A nanobody against Mycoplasma ribonuclease P protein

The binder covered a patch of the Mycoplasma ribonuclease P protein component where a helix turned into a strand, with lysines and an arginine lying beside exposed leucines and isoleucines. All structures were computed, and each effect described here came from a prediction model's rating of the interface, not from an experiment.

Target sequence: MKKKYRLRKITEFKEVLRKGKSIKTSNLIFIYLPKQINKENSKNNIKIGIIIPKKKCKKAVDRNYLKRVIWAIHSNIQLNNLPSCFSIFLYTSYFYSRYQYKKIDFLAIEKDIKKIYSILLKKCS

Starting nanobody (VHH): QVQLVESGGGLVQAGGSLRLSCAASGSDLFFPYMGWYRQAPGKQRELVAAISYFGDTEYADSVKGRFTLSRDNAKNTVYLQMNSLKPEDTAVYYCNVRGDDDYWGQGTQVTVSS

Folding the sequences together gives this model.
């Protein structure tokens, strides 16, 4: 994923978690915060972060894999058409219960991401 | 629809303790933020304490060390333990949760007598 679409600063993660609204699907939670109006003259894109809590996924190699799944799906998504906001993806408890038993259903995760962005566009138009 | 059920308010003498709870029910939503505000007569509503889904807390300076906020994510419930209560803690306490929108409780009265 290109750097311009990545949420990177700890302060930005904290701000989204404190002020953002949520969209929940079967496998994913999306927390988003539209960027402040007083900064609209900057070149702004959606900024995307991912949190995989250690409580949910103990091994670092598995946490990195789960992040890569979300990033890989985004290679097929036109990000420049999305609203300018700070955002965070989380996996749901439902996802984690199934992940322990099965391989990841990439099509289901992709479907959830596209559903989230459809809802996001409706909320921001 | 989200419904907030507040409990635990009442009358207590100074130095006493109360425990407030707020359960969010009626929907399968995610709440990144839950907390408590209060409003005393003639004053603006102010933040008392808030807690993120991951357990990060924020307290008003006036309550630090006396109040403890916790949440149970499985029950979508937030708890405010209020110790060493003072008459200036007298107010209506409002539960606040954020999901797909902001939700507010009806308020519960806390009265601390001298």
């Amino acid at each position: 994923m290109k750097k311009k679409y990545r949420l990177r600063k700890i302060t930005e993660f904290k701000e989204v978690l404190r002020k953002g609204k949520s969209i929940k699907t079967s496998n994913l939670i999306f927390i988003y915060l539209p960027k402040q109006i007083n900064k609209e003259n900057s070149k702004n894109n959606i900024k995307i972060g991912i949190i995989i809590p250690k409580k949910k996924c103990k091994k670092a190699v598995d946490r990195n894999y789960l992040k890569r799944v979300i990033w890989a799906i985004h290679s097929n998504i036109q990000l420049n058409n999305l609203p300018s906001c700070f955002s965070i993806f989380l996996y749901t408890s439902y996802f984690y219960s199934r992940y322990q038993y099965k391989k990841i259903d990439f099509l289901a995760i992709e479907k959830d991401i596209k559903k989230i962005y459809s809802i996001l566009l409706k909320k921001c138009s | 629809q989200v419904q907030l059920v507040e409990s635990g308010g009442g009358l207590v003498q100074a130095g006493g303790s109360l425990r407030l709870s707020c359960a969010a029910s009626g929907s399968d939503l995610f709440f990144p933020y839950m907390g408590w505000y209060r409003q005393a007569p003639g004053k603006q509503r102010e933040l008392v304490a808030a807690i993120s889904y991951f357990g990060d807390t924020e307290y008003a300076d006036s309550v630090k060390g006396r109040f403890t906020l916790s949440r149970d994510n499985a029950k979508n419930t937030v708890y405010l333990q209020m110790n060493s209560l003072k008459p200036e803690d007298t107010a209506v306490y409002y539960c606040n949760v954020r999901g797909d929108d902001d939700y507010w409780g009806q308020g519960t009265q806390v009265t601390v007598s001298s």

Residues are numbered sequentially along each chain, not by an antibody scheme. Every swap was in the binder's CDR loops.

The first mutant combined p.Asp28Trp and p.Tyr33Trp in CDR1 with p.Arg98Asp in CDR3, and predicted binding was greatly reduced. Asp28 had formed a salt bridge with target Lys24, Tyr33 had rested against target Arg18, and Arg98 had hydrogen-bonded to that arginine's backbone while lying along target Lys19, Gly20 and Lys21. The mutant could not be placed reliably, and no single swap could be blamed.

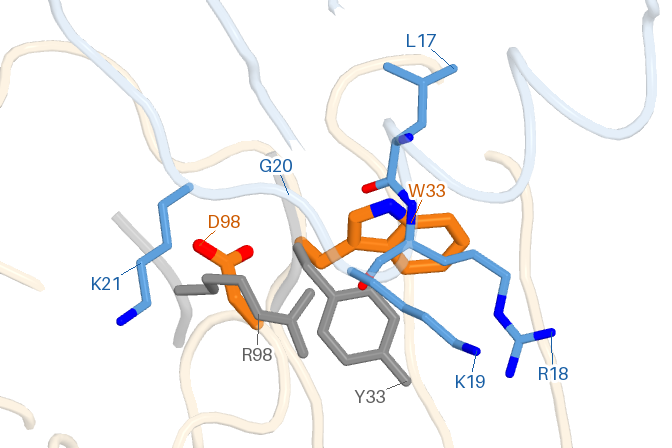
The swaps p.Arg98Asp and p.Tyr33Trp overlaid on the earlier pose near target Leu17 to Lys21, with old side chains gray, new ones orange and target residues blue. Throughout, dashed lines are the polar contacts of just the one model drawn; the description keeps to bonds found in a majority of the models.

With p.Tyr33Arg and p.Asp100Ser, predicted binding fell far below that of the starting design. The tyrosine's contact with target Arg18 was given up, as was a CDR3 acid that only grazed target Lys21, Ser22 and Lys123. Adding positive charge and removing negative charge may have suited this basic surface poorly, but the model was too uncertain to show it.

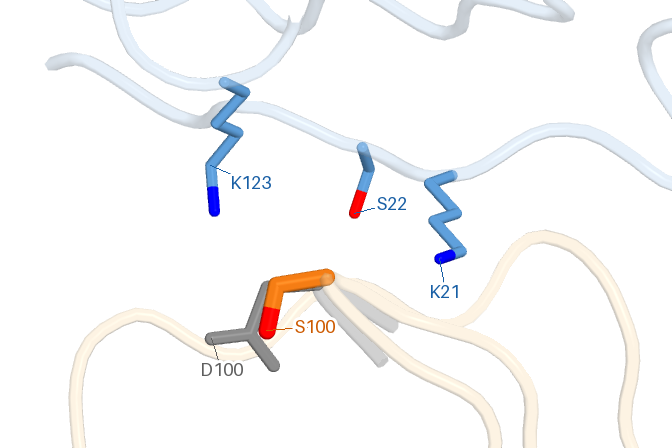
The p.Asp100Ser swap beside target Lys21, Ser22 and Lys123.

Pairing p.Phe30Arg with p.Asp101Pro sharply reduced predicted binding. Phe30 had nestled against target Ser22, Ile29, Ile31 and Leu90, its backbone hydrogen-bonded to Ser22, while Asp101 had paired with target Lys21. Arginine is a poor match for such nonpolar neighbours, and proline cannot form a salt bridge. Either might explain why no dependable pose emerged.

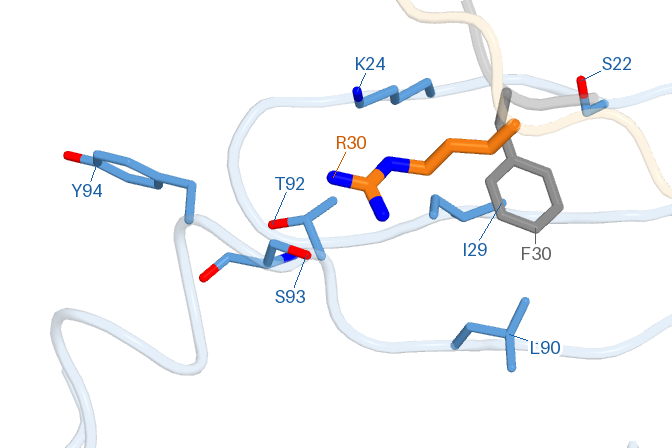
The p.Phe30Arg swap overlaid on the earlier pose, among target residues including Ser22, Ile29 and Leu90.

A mutant carrying p.Leu29Glu, p.Tyr33Arg and p.Ser52Thr greatly improved predicted binding and became the best design so far. Arg33 kept the contact with target Arg18 and added a hydrogen bond to its backbone. In CDR2, Thr52 leaned on target Leu17 and Arg18, where serine had made no lasting contact, plausibly helped by its extra methyl group. Glu29 lost the leucine's faint touch on target Lys24, and Asp28 lost its salt bridge to that lysine. Credit could not be divided, particularly as Arg33 had also appeared in a much poorer mutant. All three swaps were carried forward.

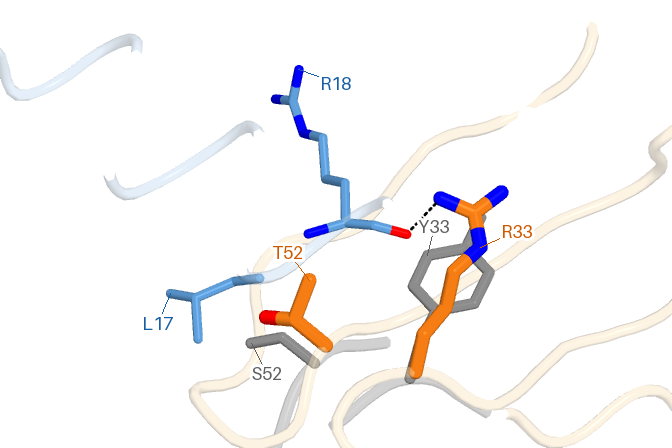
The swaps p.Tyr33Arg and p.Ser52Thr next to target Leu17 and Arg18.

On its own, p.Arg98Ile greatly reduced predicted binding. The arginine had stretched along target Lys19, Gly20 and Lys21, hydrogen-bonding to the backbone of target Arg18 and Lys19. Isoleucine, short and without side-chain donors, merely brushed target Lys24 in a different pose. This suggested that the arginine anchored the binder at the helix end, where backbone carbonyls are typically free to accept hydrogen bonds.

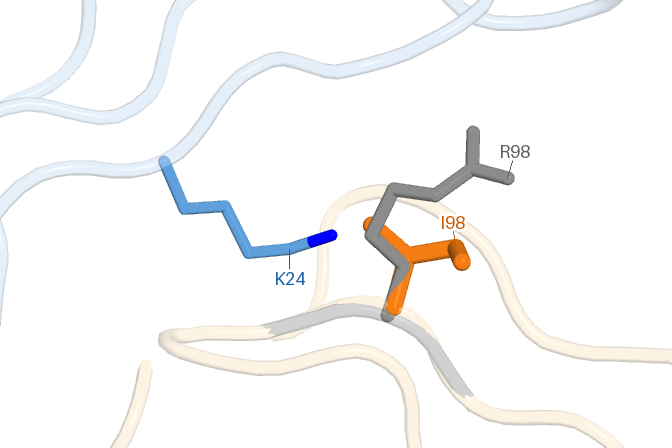
The p.Arg98Ile swap near target Lys24, with the old binder overlaid on the new pose.

The swaps p.Pro32Asp and p.Asp101Asn left predicted binding much reduced. Pro32 had sat against target Ser22 and Ile31, whereas Asp32 met target Leu17 in a shifted pose. Asn101 traded the salt bridge with target Lys21 for a backbone hydrogen bond to target Lys24. Binder Phe30 slid from target Ser22, Ile29 and Ile31 to Pro53 and Leu90, and binder Asp28 reached target Lys56. These new contacts apparently did not make up for the old ones.

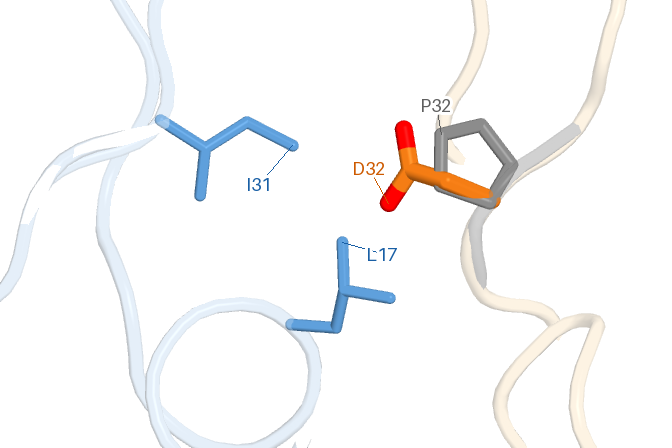
The p.Pro32Asp swap near target Leu17 and Ile31, with the old binder overlaid on the new pose.

When p.Phe30Ile, p.Arg33Tyr and p.Gly99Leu were combined, predicted binding dropped steeply. They removed the ring lying on target Ile29 and Ile31 and the arginine bonded to the backbone of target Arg18. They also put a side chain where Gly99 had hydrogen-bonded, backbone to backbone, with target Ser22. Leucine may have crowded that close approach, though no trustworthy pose was available to check.

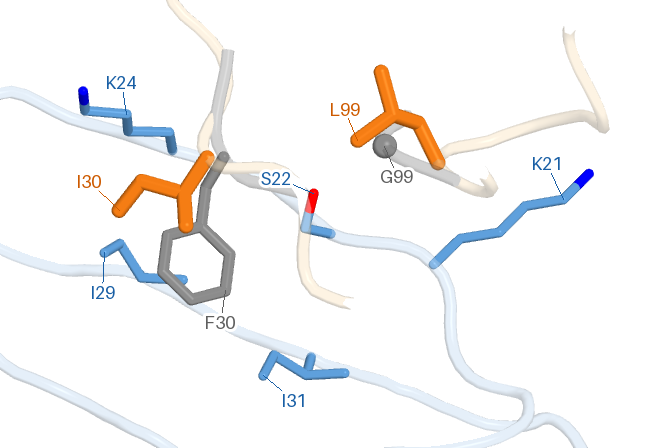
The swaps p.Phe30Ile and p.Gly99Leu overlaid on the earlier pose near target Ser22, Ile29 and Ile31.

For p.Phe54Gly, p.Arg98Lys and p.Asp100Gly together, predicted binding was greatly reduced. Phe54 had covered target Leu17, Ile51, Pro53 and Leu90, and glycine held none of them. Lys98 only skimmed target Arg18 and Gly20, without the arginine's hydrogen bonds, hinting that positive charge alone was insufficient. Gly100 scarcely met target Ser22. As the pose shifted, binder Thr52 left target Arg18 and binder Asp101 lost its salt bridge to target Lys21.

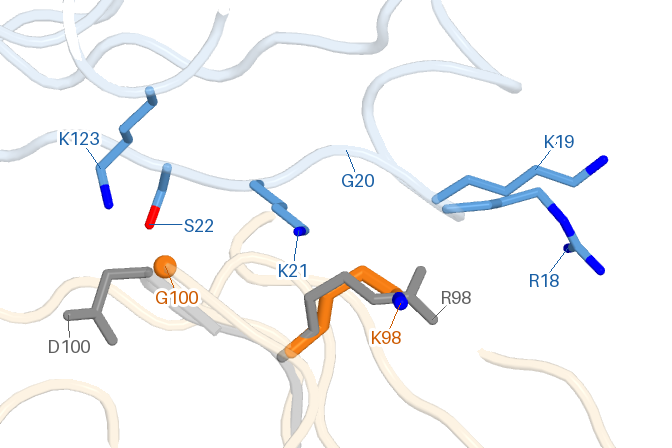
The swaps p.Arg98Lys and p.Asp100Gly beside target Arg18 to Ser22 and Lys123.

Combining p.Glu29Asn with p.Gly99Tyr cut predicted binding severely. Glu29 had no stable partner on the target, whereas Gly99 had lain directly against the backbone of target Ser22. A bulky ring obstructing that pairing seemed the likelier cause, but the swaps were not separated and the mutant's placement was uncertain.

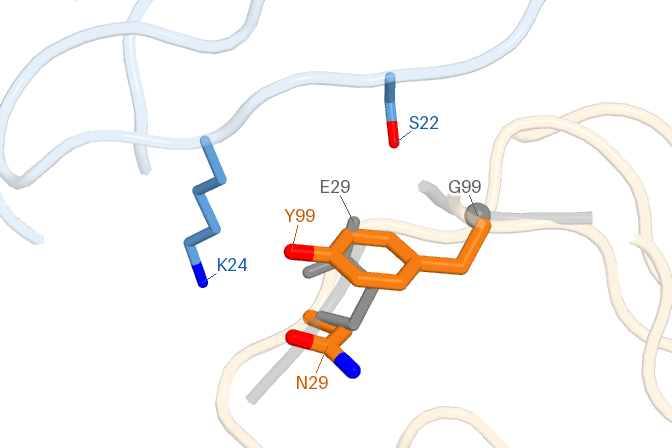
The swaps p.Gly99Tyr and p.Glu29Asn near target Ser22 and Lys24.

The mutant with p.Glu29Phe, p.Phe30Tyr and p.Phe54Leu showed a large reduction in predicted binding. Phe29 made only glancing contact with target Lys24. Tyr30 kept the backbone bond to target Ser22 and the contact with Ile29, but lay against Lys24 in place of Ile31. Leu54 reached target Leu17 and Ile51 but not Pro53 or Leu90, although binder Tyr53 picked up the latter. Binder Arg98 and Asp101 both lost hold of target Lys21. Poorer coverage of the hydrophobic patch probably contributed.

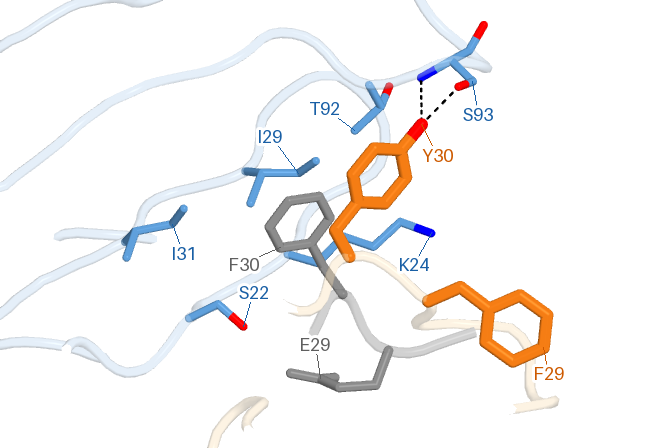
The swaps p.Phe30Tyr and p.Glu29Phe among target residues including Ser22, Lys24, Ile29 and Ile31.

With p.Phe30Ile, p.Thr52Ile and p.Arg98Ser, predicted binding was heavily reduced. Ser98 kept none of the arginine's contacts, and in a shifted pose Ile30 lay by target Pro53 and Lys56, having left Ile29 and Ile31. Ile52 retained target Leu17 and Arg18 and added Lys14. Binder Asp28 and Glu29 found backbone hydrogen bonds to target Ser93, but binder Phe54 lost target Pro53 and Leu90. The binder seemed to drift without its usual anchors.

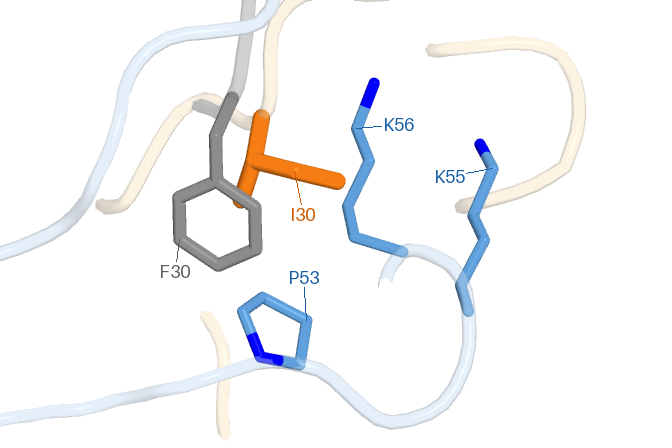
The p.Phe30Ile swap near target Pro53, Lys55 and Lys56, with the old binder overlaid on the new pose.

The single swap p.Thr52Glu greatly reduced predicted binding. Threonine had fitted against target Leu17 and Arg18, and with glutamate the binder had no well-defined placement. Although an acid might seem a natural partner for the arginine, a longer, charged side chain may have been hard to bury beside the leucine.

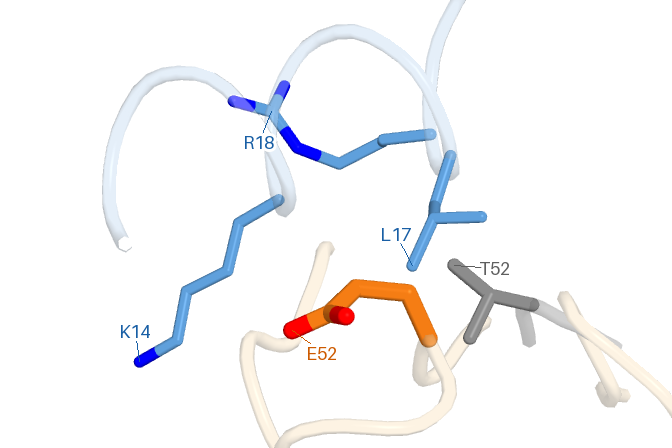
The p.Thr52Glu swap beside target Lys14, Leu17 and Arg18.

Together, p.Glu29Ser, p.Phe30Tyr and p.Asp101Asn brought a steep reduction in predicted binding. The mutant lost an acid with no steady partner, gained a hydroxyl on the ring facing target Ile29 and Ile31, and neutralized the partner of target Lys21. The resulting model was too doubtful to show which mattered most.

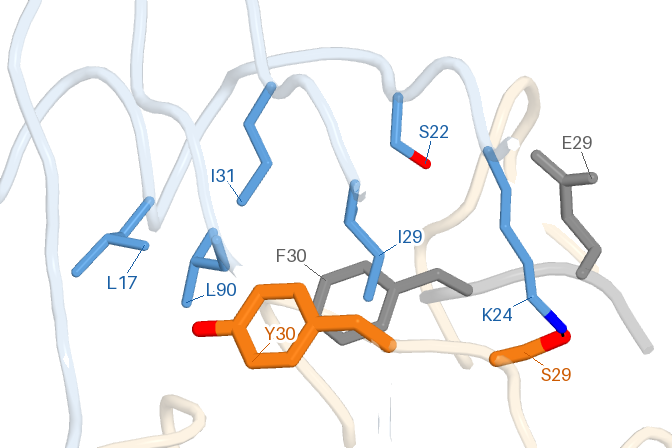
The swaps p.Phe30Tyr and p.Glu29Ser near target Ser22, Lys24, Ile29 and Ile31.

Introducing p.Phe30Tyr, p.Phe54Trp and p.Asp101Ala markedly reduced predicted binding. Both phenylalanines on the target's hydrophobic patch gave way to larger rings bearing a polar group, and alanine could not pair with target Lys21. Tryptophan may have been too big for the space among target Leu17, Ile51, Pro53 and Leu90, but there was no credible pose to confirm this.

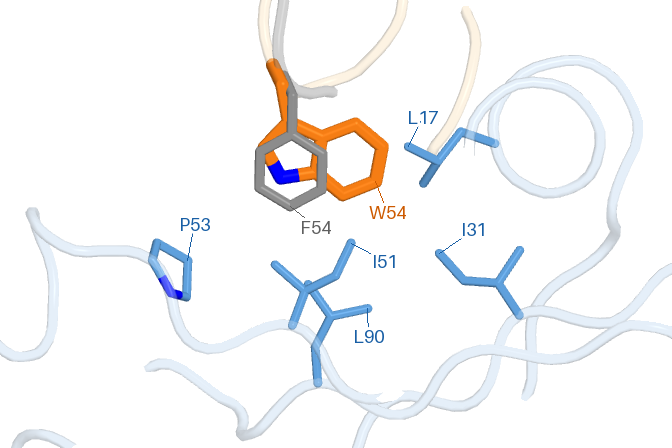
The p.Phe54Trp swap overlaid on the earlier pose among target Leu17, Ile31, Ile51, Pro53 and Leu90.

With p.Asp100Phe alone, predicted binding was improved, and this became the best design so far. Aspartate had hardly engaged the target, whereas phenylalanine settled against target Ile23, Ile119 and Lys123, its backbone hydrogen-bonding to that lysine. The ring apparently used nonpolar surface between a strand and the C-terminal helix. Binder Asp101 switched its salt bridge from target Lys21 to Lys123, and binder Asp28 regained target Lys24. At target Ser22, binder Phe30 added contact, while binder Gly99 gave up a hydrogen bond but kept its backbone pairing.

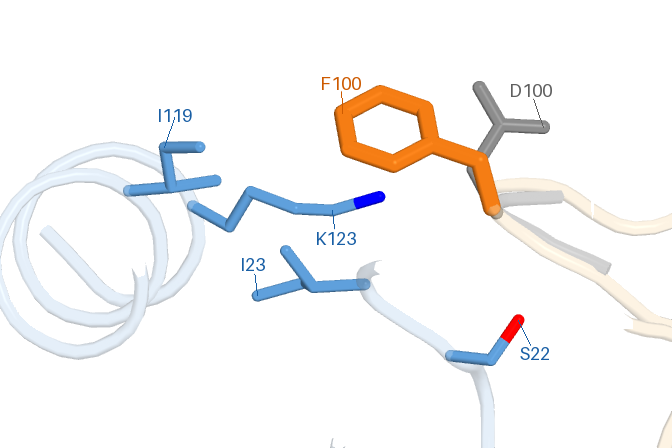
The p.Asp100Phe swap among target Ser22, Ile23, Ile119 and Lys123.

Changing one acid for another, p.Asp28Glu, greatly reduced predicted binding. Aspartate had formed a salt bridge with target Lys24, and the glutamate mutant could not be positioned with any certainty. The extra methylene may have disturbed the loop, but the contacts did not explain so large an effect, since an earlier design had done well without that bridge.

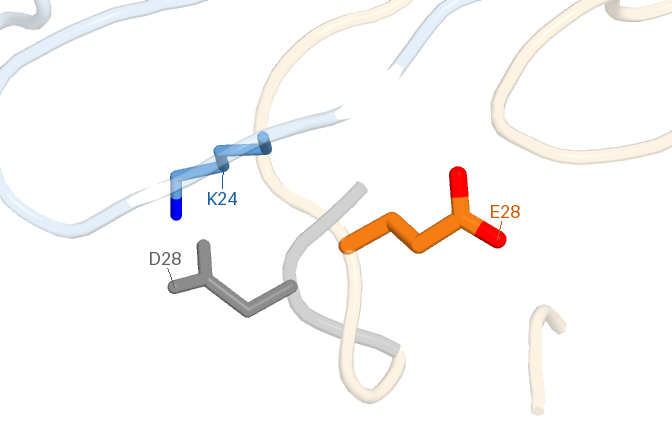
The p.Asp28Glu swap beside target Lys24.

The pair p.Glu29Gln and p.Asp101Glu improved predicted binding, and both were kept in the best design so far. Gln29, like the glutamate before it, only brushed target Lys24. Asp101 had paired with target Lys123 alone, whereas Glu101 reached Lys21 as well. Its greater length was the likelier source of the gain, though neither swap was tested separately.

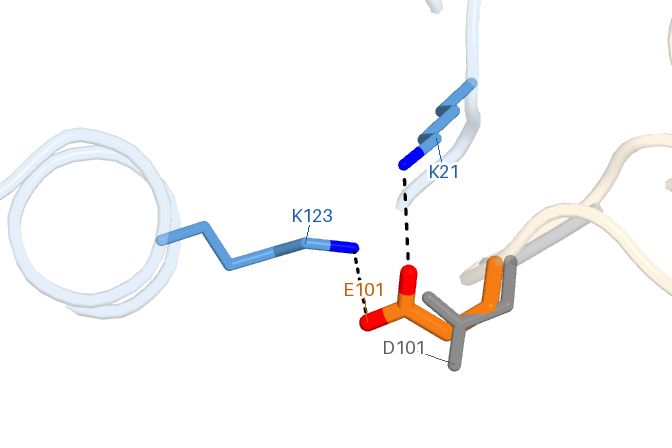
The p.Asp101Glu swap with target Lys21 and Lys123.

After p.Phe100Pro, predicted binding was much reduced. The contacts with target Ile23 and Ile119 and the backbone bond to Lys123 disappeared, leaving proline in weak contact with target Lys21, Ser22 and Lys123. Binder Arg98 regained a bond to the backbone of target Arg18 but left Lys21, and binder Phe30 loosened from target Ser22. Proline probably lacked the reach to cover the isoleucines, and it also constrains the backbone.

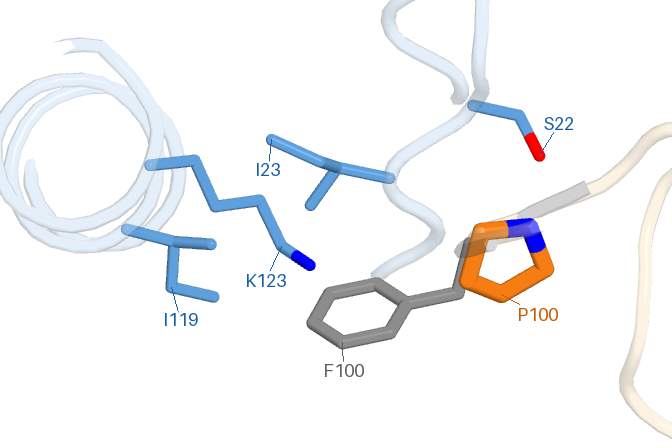
The p.Phe100Pro swap near target Ser22, Ile23, Ile119 and Lys123.

Made by itself, p.Phe30Tyr greatly reduced predicted binding. Phenylalanine had lain against target Ser22, Ile29 and Ile31, and adding only a hydroxyl left the model unable to settle on a pose. The site seemed to have little tolerance for a polar ring tip, consistent with the poor showing of every earlier mutant containing Tyr30.

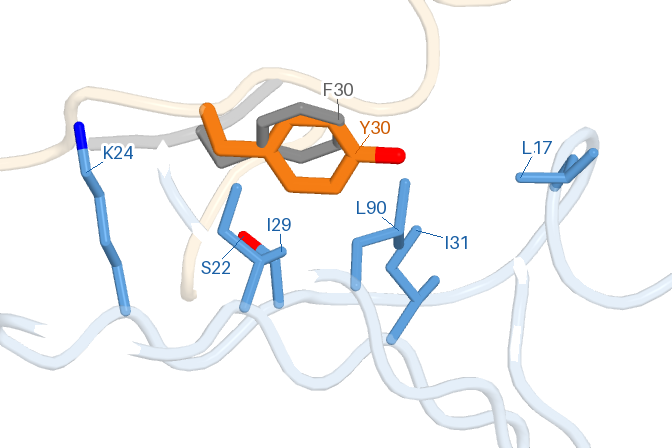
The p.Phe30Tyr swap overlaid on the earlier pose among target residues including Ser22, Ile29, Ile31 and Leu90.

The best design overall carried p.Leu29Gln, p.Tyr33Arg, p.Ser52Thr, p.Asp100Phe and p.Asp101Glu. Its predicted binding was greatly improved over the start, and its interface was modelled with confidence.

Final sequence: QVQLVESGGGLVQAGGSLRLSCAASGSDQFFPRMGWYRQAPGKQRELVAAITYFGDTEYADSVKGRFTLSRDNAKNTVYLQMNSLKPEDTAVYYCNVRGFEDYWGQGTQVTVSS

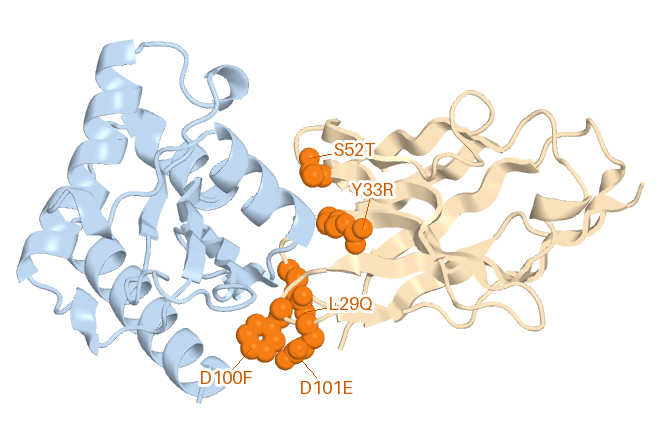
The whole final complex, with the target pale blue, the binder pale orange and side chains that differ from the start as orange spheres.

The predictions favored phenylalanines on this target's nonpolar surfaces: binder Phe30, alongside Pro32, over target Ile29 and Ile31; Phe54 over target Leu17, Ile51, Pro53 and Leu90; and Phe100 against target Ile23 and Ile119. At the target's helix end, they favored binder Arg33 and Arg98 bonding to the backbone of Arg18 and Lys19, with a compact, uncharged Thr52 beside target Leu17. Binder Gly99 paired with the backbone of target Ser22. Binder acids met the surrounding positive charges, with Asp28 at target Lys24, Asp56 at Arg18, and Glu101 spanning Lys21 and Lys123.

In the binder, the predictions argued most directly against tyrosine at position 30, glutamate at 28 or 52, isoleucine at 98 and proline at 100. Bulk at 99, other replacements for Phe30, Pro32, Phe54 or Arg98, and loss of the acid at 101 also fared badly, though only in combination with other swaps.